The target is a four-helix bundle copper-binding protein from Streptomyces.

Target sequence: MLQTRELFDSLASRADHLDNQILAATADALSQCEQAVTACATGMLAEKEADELRVAINRDLDCADVASATRRVLTRGTDADHRLLTTQLEACTLACERSHELCSQHARHHEHCRLCSQATERAITACHKVLQALRP

Starting minibinder sequence: MRYVFFVELYSEEDLREIQRLFRRLGLPPGHVMRSVHGGENGAEYLFYYYFTSPADLAEADRLAARLKRRHERAVAAR

All structures and binding effects here are computed rather than measured, so they may be mistaken.

What do S35A/Y50L/D61Q do to the starting design?

Prediction: The variant is a far poorer predicted binder. The substitutions remove side chains that hold three target residues: Ser35 hydrogen-bonds to target Glu121, Tyr50 to target His128, and Asp61 forms a salt bridge with target Arg135. No reliable bound arrangement emerges, and the losses cannot be weighed separately.

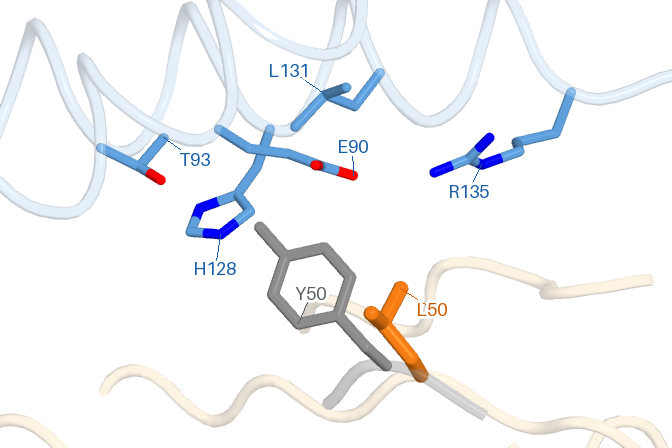
Y50L near target Glu90 and His128, with the old side chain gray, the new one orange and target residues blue. Only one of the repeated predictions is pictured each time, with dashes for its possible hydrogen bonds; some don't hold up in repeat predictions, and the text doesn't count them.

How does V4L/Y50Q compare with the starting design?

Prediction: It is a poorer predicted binder. On the binder's first strand, Leu4 keeps the backbone hydrogen bond to target Arg135 and trades target Gln132 for His128. On the third strand, Gln50 loses tyrosine's hydrogen bond to target His128 and only grazes Glu90, perhaps for lack of a broad ring.

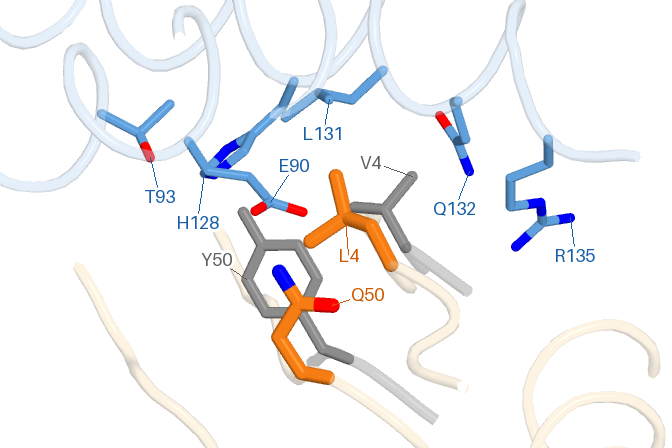
V4L/Y50Q with target Glu90, His128, Leu131 and Gln132.

What happens with F6I/D61G?

Prediction: This gives a much poorer predicted binder, with no dependable placement on the target. Binder Phe6 normally lies against target Thr125, His128, Lys129 and Gln132, a patch isoleucine may cover less well. Gly61 gives up the salt bridge to target Arg135 and may loosen the binder's second helix.

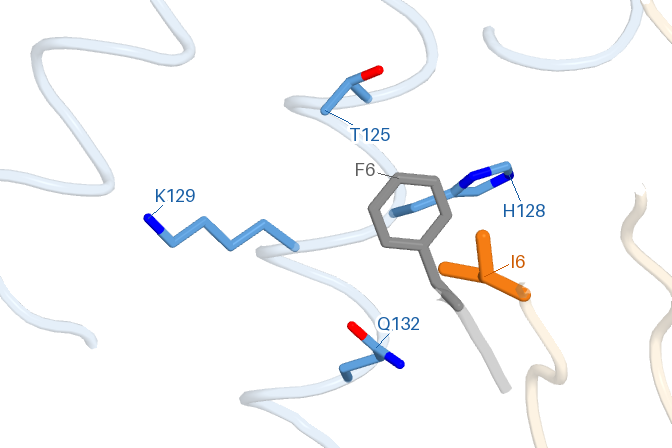
F6I beside target Thr125, His128, Lys129 and Gln132.

How does the binder respond to the loop substitutions V36L/H37E?

Prediction: Its predicted binding is about the same. Leu36 shifts its packing from target Gln118 and Glu121 to Ser117, keeping the backbone hydrogen bond to Glu121. Glu37 gains a salt bridge with target Arg122 but loses contact with Glu121, so the effects may cancel.

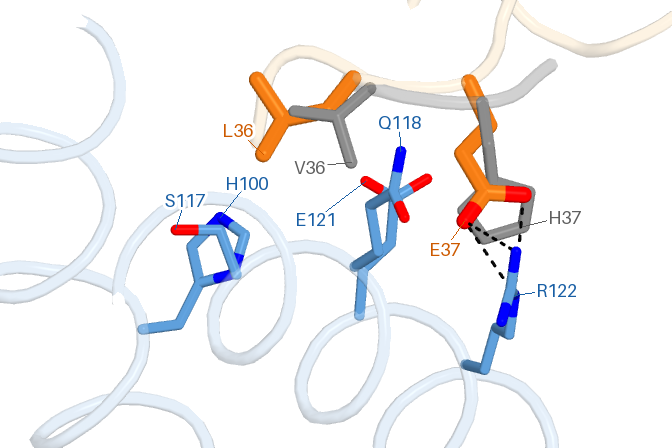
V36L/H37E with target Ser117, Gln118, Glu121 and Arg122.

What is the effect of V36E/L57F?

Prediction: The variant is neither a better nor a poorer predicted binder. Glu36 retains the backbone bond to target Glu121, while Phe57 loses leucine's contact with target Arg135. The binder's Asp61 salt bridge and the backbone bonds from Val4 and Phe6 also go. New contacts with target Glu97 and Thr93 may compensate.

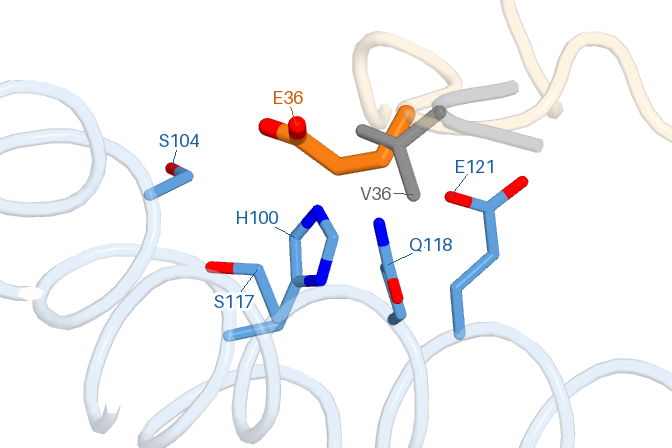
V36E near target Ser117, Gln118 and Glu121.

What does G39H do on its own?

Prediction: Predicted binding is essentially unchanged. The binder's loop glycine only brushes target Glu121, and histidine finds no lasting partner, so this position appears peripheral.

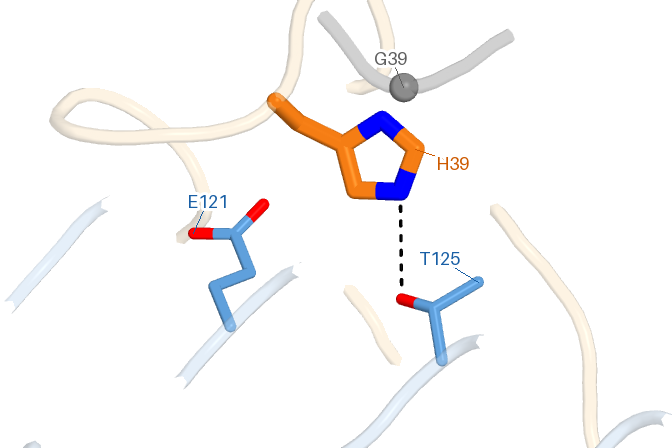
G39H with target Glu121 and Thr125.

How does V4L fare alone?

Prediction: It is a comparable predicted binder to the starting design. Leu4 again rests on target His128 and Leu131, and binder Tyr50 loses its hydrogen bond to His128 at no evident net cost. This implicates Y50Q in the earlier V4L/Y50Q decline and suggests that the tyrosine supplies more than that bond.

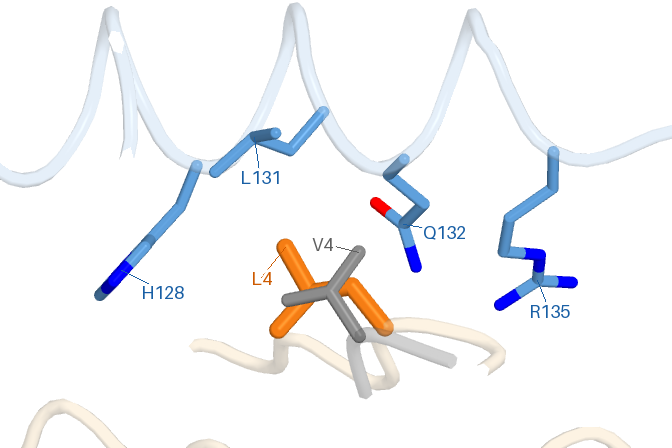
V4L beside target His128, Leu131, Gln132 and Arg135.

What about V4F at the same position?

Prediction: This is a better predicted binder, and it becomes the working design. Phe4 spans target His128, Leu131 and Gln132, whereas valine misses His128 and leucine misses Gln132. That fuller coverage plausibly explains the gain. Binder Tyr50 also switches its hydrogen bond from target His128 to Glu90, and binder Met1 meets target Pro136.

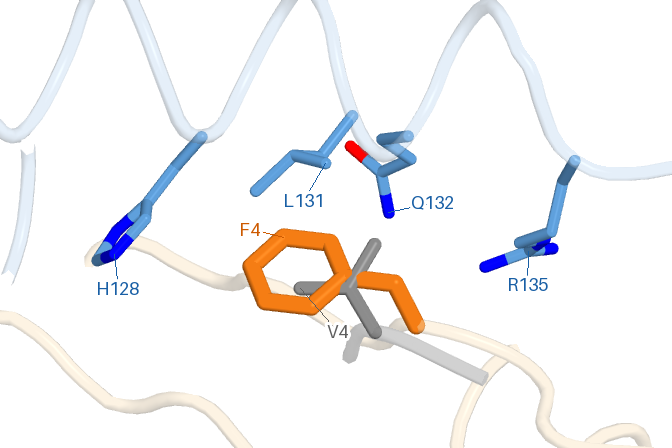
V4F beside target His128, Leu131, Gln132 and Arg135.

With Phe4 in place, what do F6Y/L46V do?

Prediction: They make a far poorer predicted binder, for which no convincing complex is found. Tyr6 adds a hydroxyl that may fit badly among target Thr125, His128 and Lys129. Val46 shortens a third-strand side chain that rested on target Glu121. Either or both could be responsible.

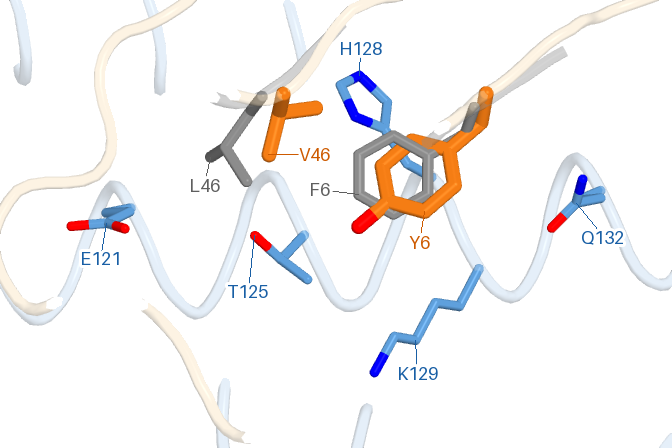
F6Y/L46V with target Glu121, Thr125, His128 and Lys129.

How does the first strand respond to F4M/F5L/E8Q?

Prediction: The result is a poorer predicted binder than the working design. Met4 reaches the same target residues as phenylalanine, and binder positions 5 and 8 remain marginal to the interface, so the contacts do not explain the decline.

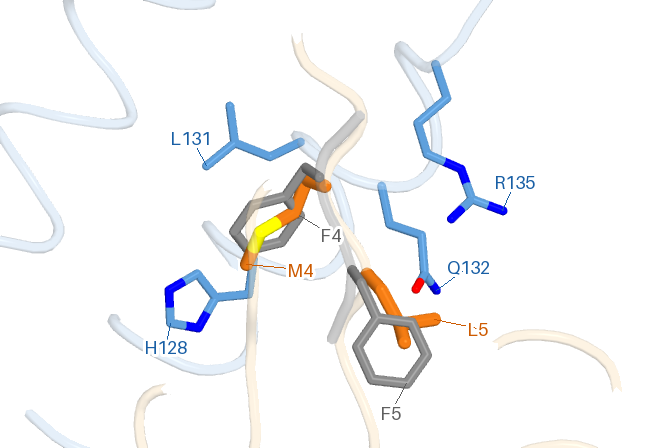
F4M/F5L near target His128, Leu131, Gln132 and Arg135.

What follows from S35E/V36A/L57F?

Prediction: A far poorer predicted binder results, with no trustworthy docking geometry. Binder Ser35 hydrogen-bonded to target Glu121, and a glutamate there could repel it. Ala36 offers less surface to target His100 and Gln118, while Phe57 replaces the leucine lying against target Arg135. L57F was tolerated alongside V36E, which makes the loop substitutions likelier causes.

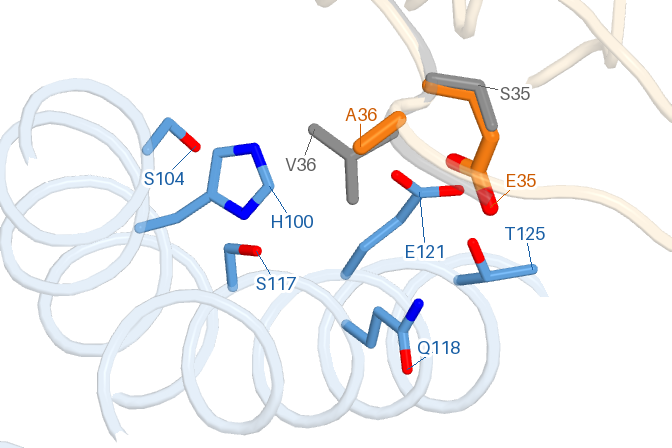
S35E/V36A, laid onto the earlier design's pose, with target His100, Gln118 and Glu121.

Where does E8N/V36H/Y48K stand against the working design?

Prediction: As a predicted binder, it is roughly level. On the third strand, Lys48 replaces tyrosine's hydrogen bond to target Glu97 with a salt bridge. His36 shifts its packing to target Ser104, binder His37 loses its packing against target Glu121 and Arg122, and Asn8 has no stable partner. Gains and losses may balance, and none of these substitutions is kept.

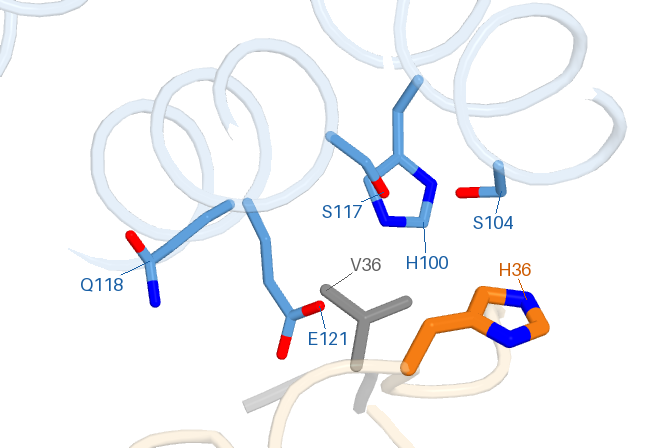
V36H with target His100, Ser104, Gln118 and Glu121.

What does H37N/Y48K do?

Prediction: The variant is a far better predicted binder, and both substitutions join Phe4 in the working design. Asn37 hydrogen-bonds to the backbone of target Gln118 while staying against Glu121 and Arg122. Lys48 pairs its positive charge with target Glu97 and hydrogen-bonds to His128. Binder Glu8 also regains a salt bridge with target Lys129. Y48K brought no net gain in the previous combination, so the benefit may come from Asn37, or from Lys48 once the other substitutions are absent.

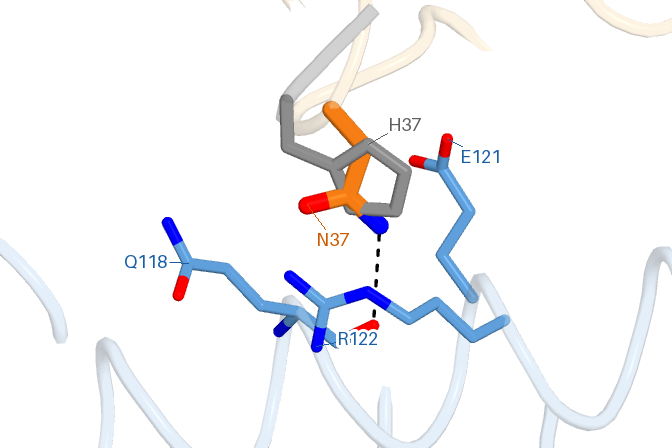
H37N beside target Gln118, Glu121 and Arg122.

How does this working design respond to F4N/E8Y?

Prediction: It turns into a poorer predicted binder. Asn4 hydrogen-bonds to target His128 but packs only against Leu131, and binder Lys48 loses its own bond to His128. Tyr8 exchanges the salt bridge with target Lys129 for a hydrogen bond to Thr125. The new bonds apparently do not repay the lost ring and charge pair.

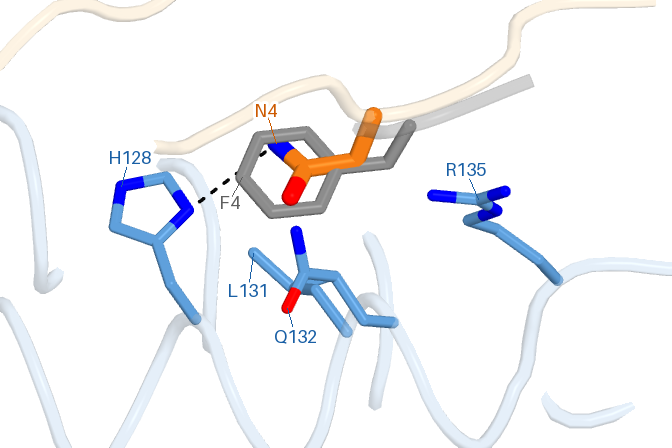
F4N with target His128, Leu131, Gln132 and Arg135.

What comes of F6Y/N37S/K48R?

Prediction: Together they yield a much poorer predicted binder. Tyr6 loses contact with target Thr125 and Lys129, and binder Glu8 loses its salt bridge. Ser37 bonds to target Glu121 instead of Gln118, while Arg48 keeps the salt bridge to target Glu97 but not the hydrogen bond to His128. Both variants containing F6Y fare badly, which casts suspicion on the hydroxyl without isolating it.

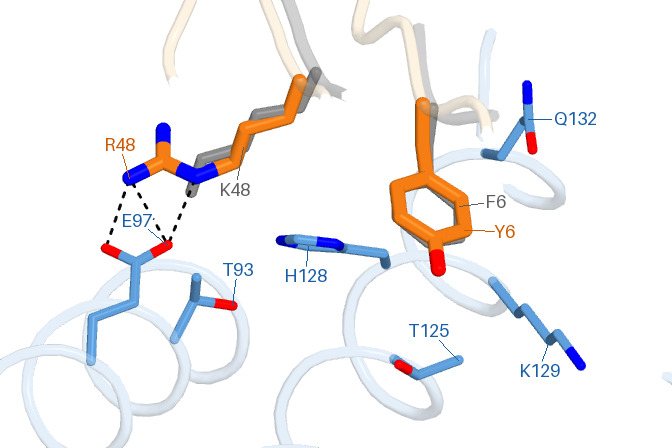
F6Y/K48R near target Glu97, Thr125, His128 and Lys129.

What is the effect of Y10H/H31K/E44L?

Prediction: This variant is a better predicted binder and becomes the working design. Binder positions 10, in a loop, and 44, on the third strand, make no persistent target contact before or after. On the second strand, His31 only skims target Glu97, and Lys31 has no regular partner. The contacts leave the improvement unexplained.

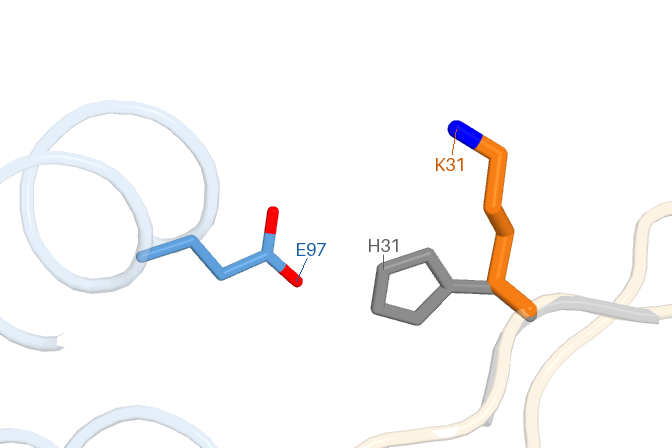
H31K with target Glu97.

The best design overall carries V4F/Y10H/H31K/H37N/E44L/Y48K. It is a far better predicted binder than the starting design, and its interface is modelled with confidence.

Final sequence: MRYFFFVELHSEEDLREIQRLFRRLGLPPGKVMRSVNGGENGALYLFKYYFTSPADLAEADRLAARLKRRHERAVAAR

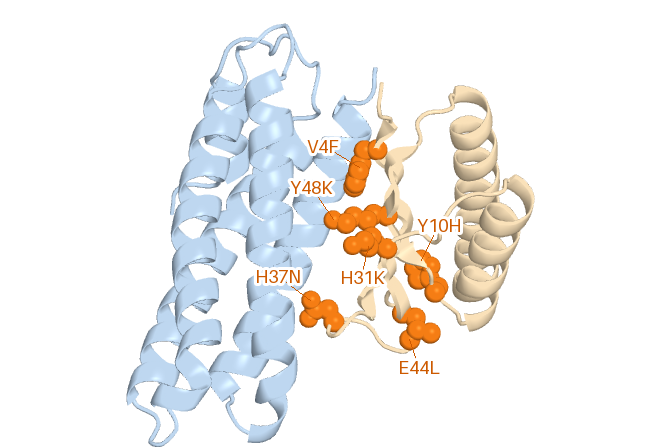
The final complex, with the target pale blue, the binder pale orange and side chains that differ from the start as orange spheres.

Against this target, the predictions favor phenylalanines at binder positions 4 and 6, covering the target helix from Thr125 to Gln132, on a strand whose backbone bonds to target Gln132 and Arg135. They also favor Asn37 and Lys48 together, the first bonding to the backbone of target Gln118 and the second linking target Glu97 and His128. Binder Tyr50 appears worth keeping beside target Glu90.

Around these, the best design retains binder Arg2, Glu8 and Asp61 as charge partners for target Glu90, Lys129 and Arg135, respectively. Binder Met33, Ser35, Val36 and Leu46 surround target Glu121, with position 36 accepting several side chains while its backbone bond holds.

The predictions disfavor variants that put a small polar residue at binder position 4, tyrosine or isoleucine at 6, or an acid at 35, and those that strip several polar contacts at once. Each of these warnings rests on substitutions made in combination, so the part played by any single one remains uncertain.